# Side-chain replacements in a nanobody against a DUF1934 protein

The target was a DUF1934 domain-containing protein from *Mycoplasma tauri*.

Target sequence: MKIIFKSLVKQPNVEDTHVNIEVQANCETFVDDKLNEWKIFTFKESENDIAVRFEISTNKLRIYRDNASLIFELGVKNHNSTIDTSSKTFIPITTLLKSIDFEKNKANYELYIQNKESNSEVLISECFVELEIKK

Starting nanobody, numbered sequentially along the chain: QVQLVESGGGLVQAGGSLRLSCAASGSTSGIFFMGWYRQAPGKQRDFLAVITRAGVTFYADSVKGRFTISRDNAKNTAYLQMNSLKVEDTAVYYCAAIPLVSLDGDYWGQGTQVTVSS

Computed backbone of the complex, before any changes:
């Protein structure tokens, strides 16, 4: 199927980054062992053939990319995410899913990184994503 | 499109210091990490250091305490201060720019040679 992948990434003191691309995607549905319904979209973002796996439910989101494993639960800071810096150096990321729309495949989330020197959590981006099914 | 230009490499005696610079140009607003890597002849590319736009740093154990990464966001430039250099630090040093959301993947410079003589 064809989808429109839309993304708005906001970073402090940086111009917003917009992505709006039409891609060929596969969409599968399943019900997990706790009876949660999931949609799984797989597609390539660009001519560089970077594969994306986007898993969405009513209250959870998972995004797997070449350089990132992002795990979200609605309203909960989640510490099980990582970003790879191109040498298998996985940097731990804290996620916060602020809102999710399972029917429209939309989500709003924040990413944080730990600053070990100041023992603080630093907001690095706020993201808005949508997978619009094109008919 | 991001273009990276490294500078500051050269020949230095063991125990000496060098400061590398990496200037980024083009569509730089999507860049999340800027980092330094090196590759000695016949070896794989090694991670050295990376810095976020917010200034949070990560270092390889092999260079912790000797190398310091910094970044000037206004100039879109990353720096690597290398102190107490050893012969085994001899390599081509590469700058990388790594976006959070990338349609084109990671961006790499052409590299700058650092040679440490005993």
């Amino acid at each position: 199927m064809k989808i429109i992948f839309k993304s708005l990434v906001k970073q402090p003191n940086v111009e917003d980054t917009h992505v709006n691309i039409e891609v060929q995607a596969n969409c599968e549905t399943f019900v997990d062992d706790k009876l949660n319904e999931w949609k799984i979209f797989t597609f390539k973002e660009s001519e560089n053939d970077i594969a994306v796996r986007f898993e969405i439910s009513t209250n959870k989101l998972r995004i797997y990319r070449d350089n990132a494993s992002l795990i979200f639960e609605l309203g909960v800071k989640n510490h099980n995410s990582t970003i790879d810096t191109s040498s298998k150096t996985f940097i731990p990321i804290t996620t916060l899913l602020k809102s999710i729309d399972f029917e429209k495949n939309k989500a709003n989330y924040e990413l944080y990184i730990q600053n070990k020197e100041s023992n603080s959590e630093v907001l690095i981006s706020e993201c808005f994503v949508e997978l619009e099914i094109k008919k | 499109q991001v273009q990276l230009v490294e500078s500051g490499g050269g020949l230095v005696q063991a125990g000496g210091s060098l400061r590398l610079s990496c200037a980024a140009s083009g569509s730089t607003s999507g860049i999340f990490f800027m980092g330094w890597y090196r590759q000695a002849p016949g070896k794989q590319r090694d991670f050295l250091a990376v810095i976020t736009r917010a200034g949070v740093t990560f270092y390889a154990d092999s260079v912790k305490g000797r190398f310091t990464i910094s970044r000037d966001n206004a100039k879109n430039t990353a720096y690597l201060q290398m102190n107490s250099l050893k012969v085994e630090d001899t390599a081509v040093y590469y700058c990388a720019a790594i976006p959070l959301v990338s349609l084109d993947g990671d961006y790499w410079g052409q590299g700058t040679q650092v040679t440490v003589s005993s």

Binding was never measured, and every structure and outcome described here was a computational prediction.

## 1. Positions 100 and 102

With leucine 100 to valine and serine 102 to threonine, both in CDR3, the nanobody was predicted to bind worse than the starting design, which remained the baseline. Leu100 had packed against target Ile83 and Leu111, and the Ser102 backbone had hydrogen-bonded to target Arg65. The mutant could not be placed reliably, and neither replacement could be blamed alone.

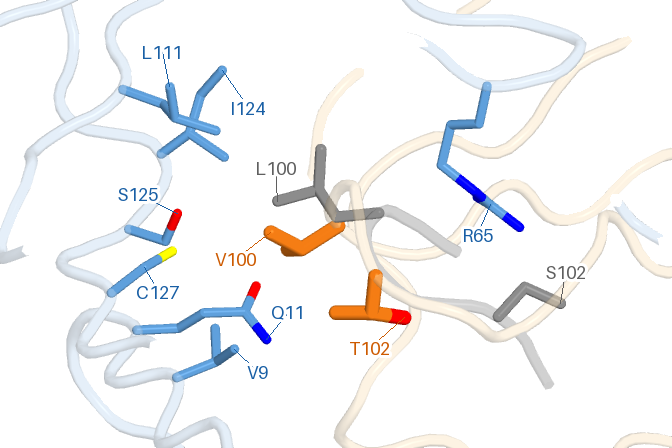
Leucine 100 to valine and serine 102 to threonine, with old side chains gray, new ones orange and target residues, including Arg65 and Leu111, blue. Dashes in these pictures mark polar contacts in a single prediction; the text counts only contacts that most of the models share.

## 2. Positions 29, 54 and 100

The binding prediction for serine 29 to aspartate (CDR1), alanine 54 to arginine (CDR2) and leucine 100 to glutamine was a large loss. Ser29 had made a backbone hydrogen bond to target Gln11, while Ala54 had grazed target Val122. No dependable pose emerged. The new charges, or a polar amide facing target Ile83 and Leu111, might have been responsible.

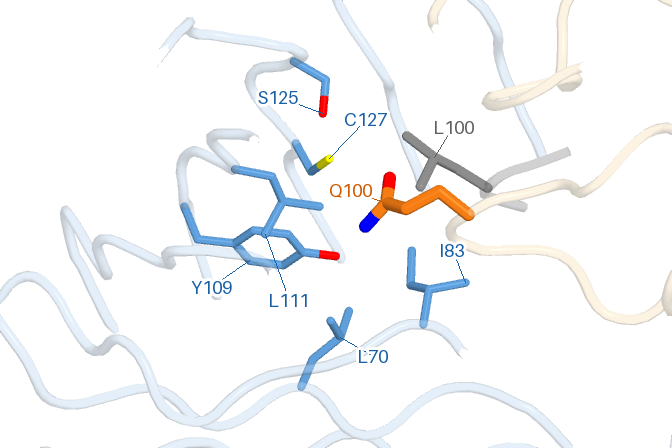
Leucine 100 to glutamine, with target Ile83 and Leu111.

## 3. Positions 32, 54 and 58

Relative to the baseline, phenylalanine 32 to tryptophan, alanine 54 to methionine and phenylalanine 58 to leucine sharply lowered predicted affinity. Phe32 in CDR1 had rested on target Ile124, and Phe58 in CDR2 on target Ile91 and Ile113. The mutant's placement was uncertain, but since all three replacements were hydrophobic, size and shape probably mattered.

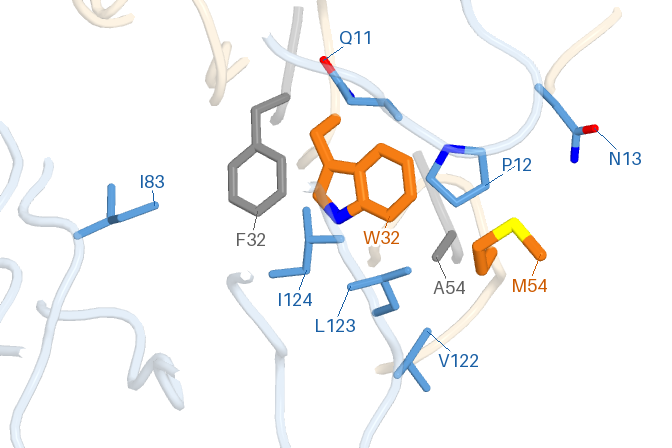
Phenylalanine 32 to tryptophan and alanine 54 to methionine, with target Val122 and Ile124.

## 4. Position 29

Modelled binding after serine 29 to arginine was far worse than that of the baseline. The original bond to target Gln11 used the backbone, which arginine also possesses, yet no reliable complex was obtained. The long, charged side chain may have been difficult to accommodate in this part of CDR1.

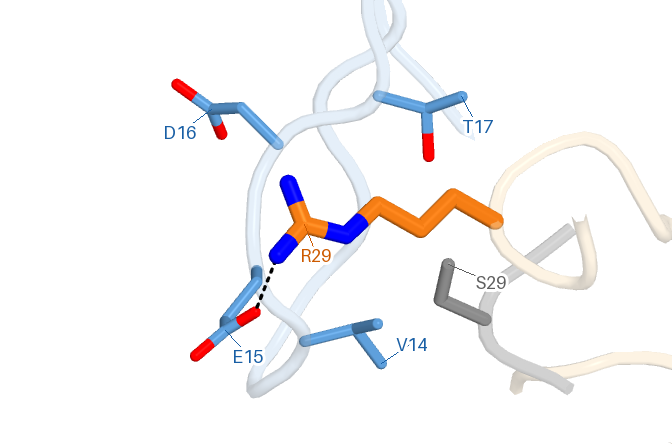
Serine 29 to arginine, with target Val14, Glu15, Asp16 and Thr17.

## 5. Position 106

Here aspartate 106 to asparagine, in CDR3, kept predicted binding steady and was not retained. A hydrogen bond to target Ser86 gave way to one with target Asn67, while packing elsewhere showed both gains and losses. The negative charge therefore appeared dispensable.

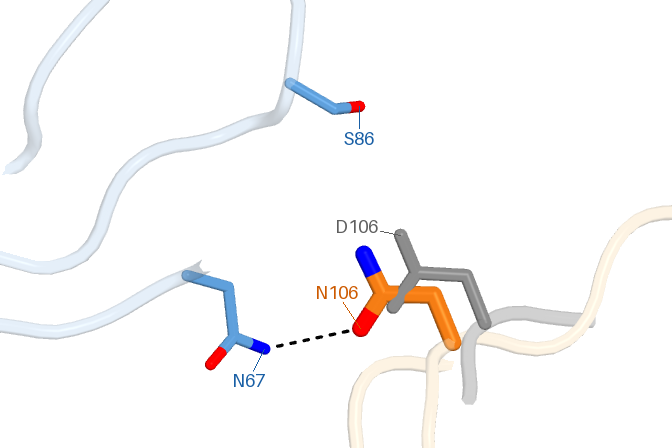
Aspartate 106 to asparagine, with target Asn67 and Ser86.

## 6. Positions 52 and 105

With threonine 52 to valine (CDR2) and glycine 105 to alanine (CDR3), the nanobody was expected to bind about as well as before, so the baseline stood. Val52 packed against target Ile113, which threonine had only brushed, and Ala105 stayed in marginal contact with target Asn48. Any benefit may have been offset elsewhere, as binder Phe33 and Ile98 left target Thr85 and binder Asp106 lost its bond to target Ser86.

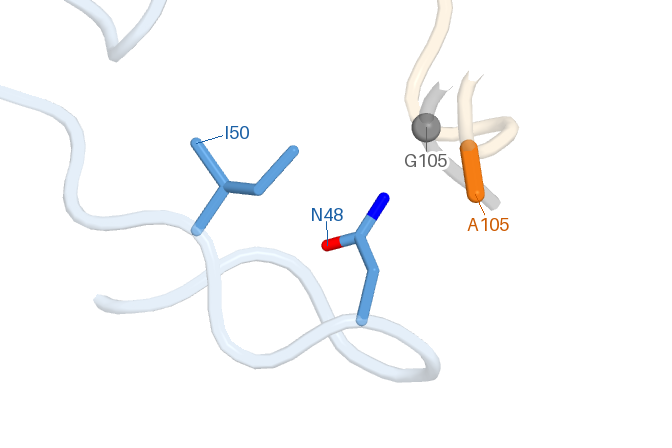
Glycine 105 to alanine, with target Asn48 and Ile50.

## 7. Position 53

The binding prediction for arginine 53 to glycine, in CDR2, was essentially no change, and arginine was kept. Removing the side chain reduced packing against target Val14 to a glancing contact. New backbone hydrogen bonds, from binder Gly30 to target Thr17 and binder Ile31 to target Gln11, may have compensated.

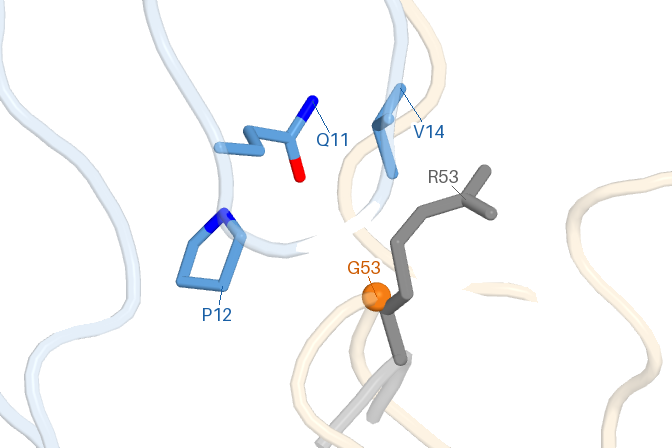
Arginine 53 to glycine, with target Gln11, Pro12 and Val14.

## 8. Position 52

Against the baseline, threonine 52 to serine lowered computed affinity. Thr52 had made only slight contact with target Ile113, and the mutant gave no trustworthy pose, so the contacts explained little. Since valine had been tolerated, the branched shape that it shares with threonine possibly mattered more than the hydroxyl.

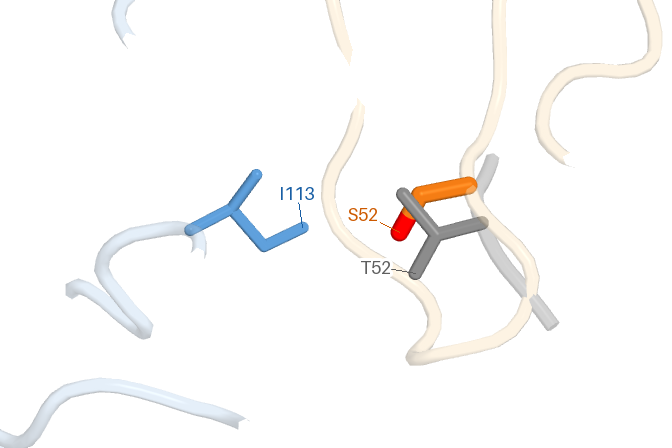
Threonine 52 to serine, with target Ile113.

## 9. Positions 58 and 104

Predicted binding after phenylalanine 58 to leucine and aspartate 104 to proline was worse than that of the baseline. The first removed the ring from target Ile91 and Ile113. The second, in CDR3, placed a rigid residue without an amide hydrogen where the backbone had bonded to target Asn48. Either could have contributed, and the mutant's pose was unresolved.

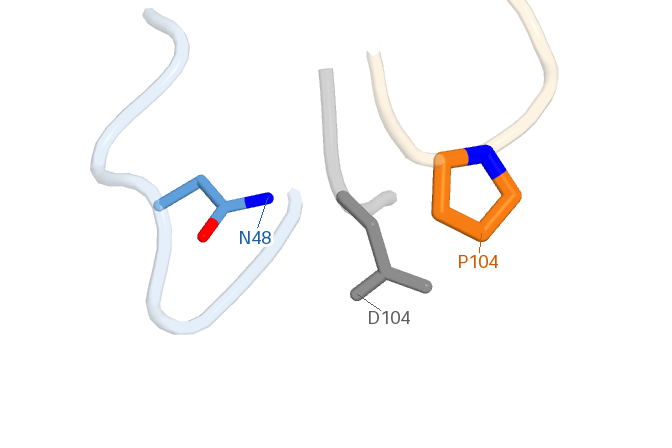
Aspartate 104 to proline, laid onto the earlier design's pose, with target Asn48.

## 10. Positions 58, 102 and 105

Here phenylalanine 58 to glutamine, serine 102 to arginine and glycine 105 to threonine greatly lowered modelled binding. Without a credible pose, the causes remained conjectural. Gln58 offered a polar group to two target isoleucines, Arg102 brought positive charge to a position bonded to target Arg65, and Thr105 added bulk near target Asn48 and Ile50.

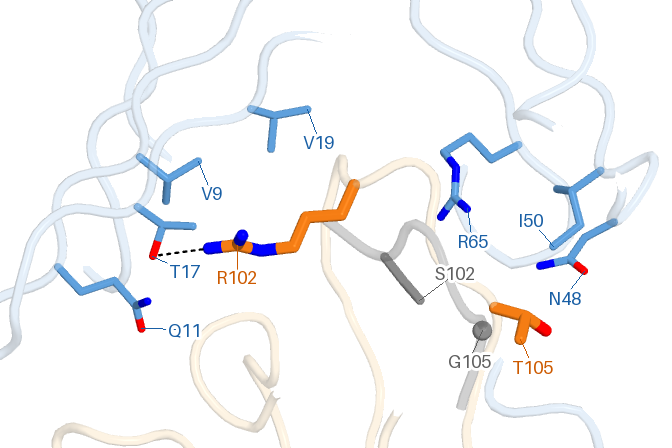
Serine 102 to arginine and glycine 105 to threonine, with target Asn48, Ile50 and Arg65.

## 11. Positions 100, 101 and 105

With leucine 100 to valine, valine 101 to histidine and glycine 105 to proline, the nanobody was predicted to bind better, and this mutant became the baseline. The pose shifted, and residue 100 exchanged target Ile83 and Leu111 for Val9 and Gln11. His101 only skimmed target Val9, against which valine had packed, and Pro105 lightly touched target Asn67. Binder Leu103 gained hydrophobic contacts with target Ala68 and Leu70.

Proline may have stiffened CDR3 in a favorable shape, although no replacement was isolated. Val100 had also appeared in the first mutant, so its value probably depended on its neighbors.

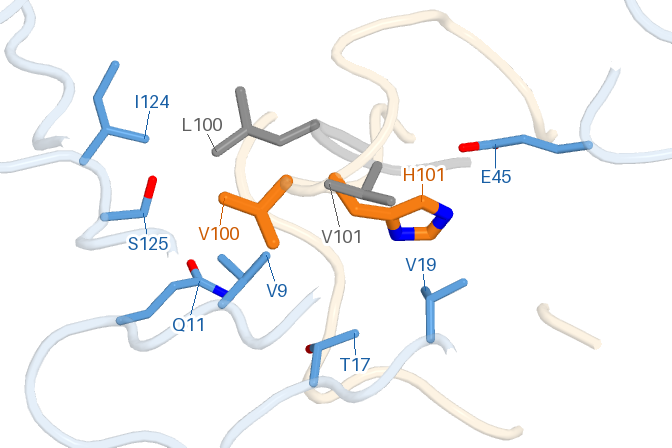
Leucine 100 to valine and valine 101 to histidine, with target Val9, Gln11 and Val19.

## 12. Positions 100, 104 and 105

The binding prediction for valine 100 to histidine, aspartate 104 to tyrosine and proline 105 to asparagine was a large loss against the new baseline. In another shifted pose, His100 met target Val9 and Cys127, Tyr104 traded aspartate's bond to target Asn67 for a backbone bond to target Arg65, and Asn105 lay against target Asn48 and Ile50. These contacts apparently failed to make up for binder Leu103 leaving target Ala68 and Leu70, and binder Phe32 leaving target Ile124.

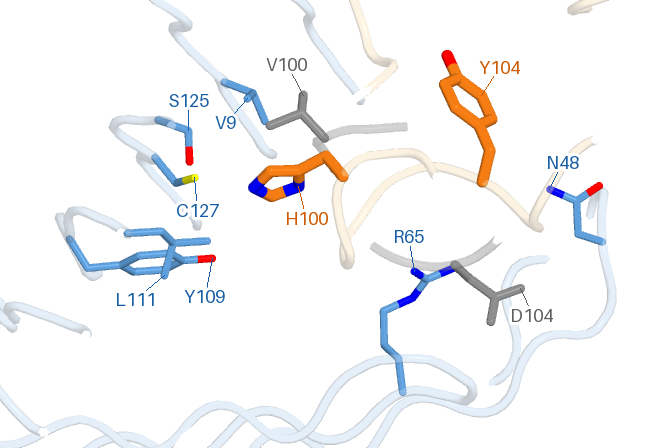
Valine 100 to histidine and aspartate 104 to tyrosine, with target Val9, Arg65 and Cys127.

## 13. Positions 29 and 32

Relative to the baseline, serine 29 to alanine and phenylalanine 32 to leucine greatly raised predicted affinity, and both were carried forward. Ala29 kept the backbone bond to target Gln11 and added packing against target Glu15, while Leu32 preserved the contact with target Ile124. In CDR3, His101 now packed against target Ser7 and Val9 and hydrogen-bonded to target Thr17, although binder Leu103 lost target Leu70. The smaller CDR1 side chains may together have let the nanobody sit more closely on these strands.

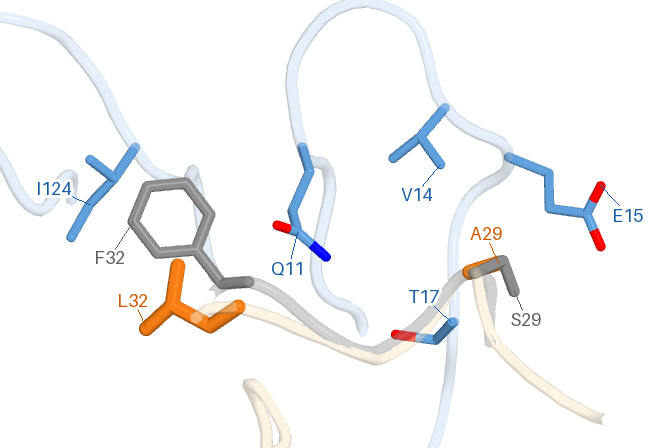
Serine 29 to alanine and phenylalanine 32 to leucine, with target Gln11, Glu15 and Ile124.

## 14. Position 58

Computed binding after phenylalanine 58 to lysine was far worse than that of the baseline. The ring had covered target Ile91 and Ile113, a nonpolar surface presumably ill suited to a charge, and the mutant had no convincing pose. Every earlier mutant lacking Phe58 had also fared worse, but this one isolated the position.

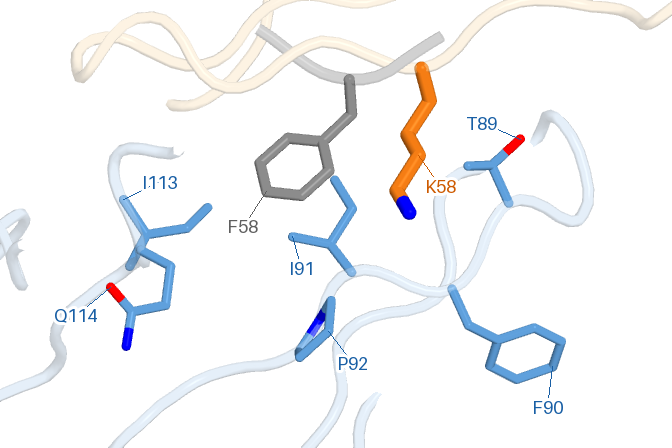
Phenylalanine 58 to lysine, with target Ile91, Pro92 and Ile113.

## 15. Position 104

Here aspartate 104 to serine raised predicted binding and entered the baseline. Asp104 had hydrogen-bonded to target Asn67 while lying close to the negatively charged target Asp66. Serine kept that bond and also packed against Asn67, so it probably relieved repulsion without sacrificing the polar contact. Binder Leu103 regained target Leu70, and framework Tyr37 added packing against target Thr85.

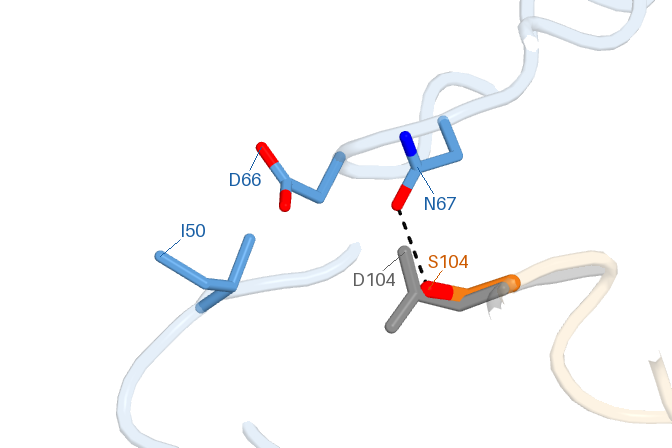
Aspartate 104 to serine, with target Asp66 and Asn67.

## 16. Position 52

With threonine 52 to isoleucine, the nanobody was expected to bind about as well as before, and threonine was retained. Thr52 by now packed against target Ile113, whereas isoleucine reached target Ile124 instead, apparently an even exchange. New backbone bonds from framework Arg45 and Phe47 to target Ser87 brought no evident advantage.

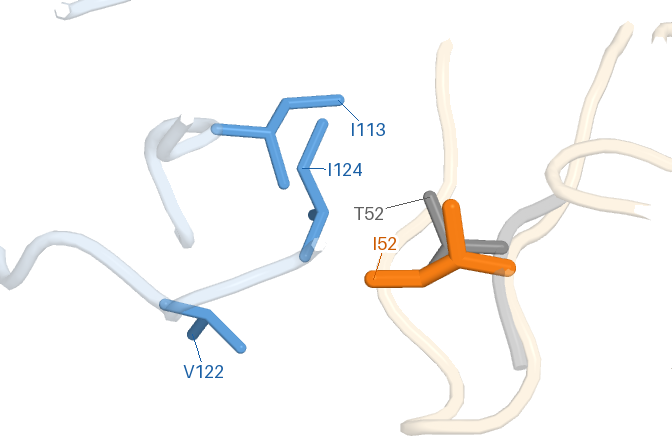
Threonine 52 to isoleucine, with target Ile113, Val122 and Ile124.

## The resulting design and the target's preferences

The best design was mutant 15, which was predicted to bind far better than the starting nanobody and had a confidently modelled interface. Its new residues were Ala29, Leu32, Val100, His101, Ser104 and Pro105.

Final sequence: QVQLVESGGGLVQAGGSLRLSCAASGSTAGILFMGWYRQAPGKQRDFLAVITRAGVTFYADSVKGRFTISRDNAKNTAYLQMNSLKVEDTAVYYCAAIPVHSLSPDYWGQGTQVTVSS

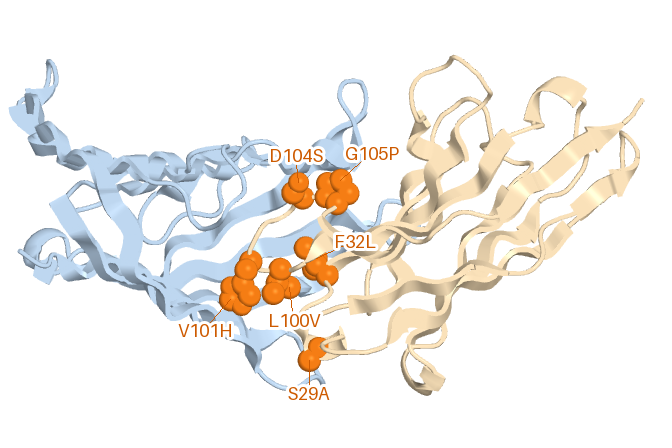
The final complex, with the target pale blue, the binder pale orange and side chains differing from the start as orange spheres.

The predictions favored hydrophobic coverage of the target's strands. Binder Phe58, against target Ile91, Pro92 and Ile113, had the strongest support. Around it, binder Phe33 and Val56 shared target Ile113, and binder Tyr37, Phe47 and Val50 gathered on target Thr85. Binder Leu103 covered target Ala68, Leu70 and Ile83.

In CDR1, the favored pair was a small residue at 29, bonded through its backbone to target Gln11, and leucine at 32 against target Ile124. In CDR3, Val100, His101 and Pro105 were favored as a group, with the first two meeting target Val9, and position 104 suited a small, neutral hydrogen-bonding partner for target Asn67. Binder position 52 accepted β-branched side chains, while 53 and 106 tolerated losing their charges. The predictions argued against replacing binder Phe58, placing arginine at 29, trimming 52 to serine, or leaving a negative charge beside target Asp66.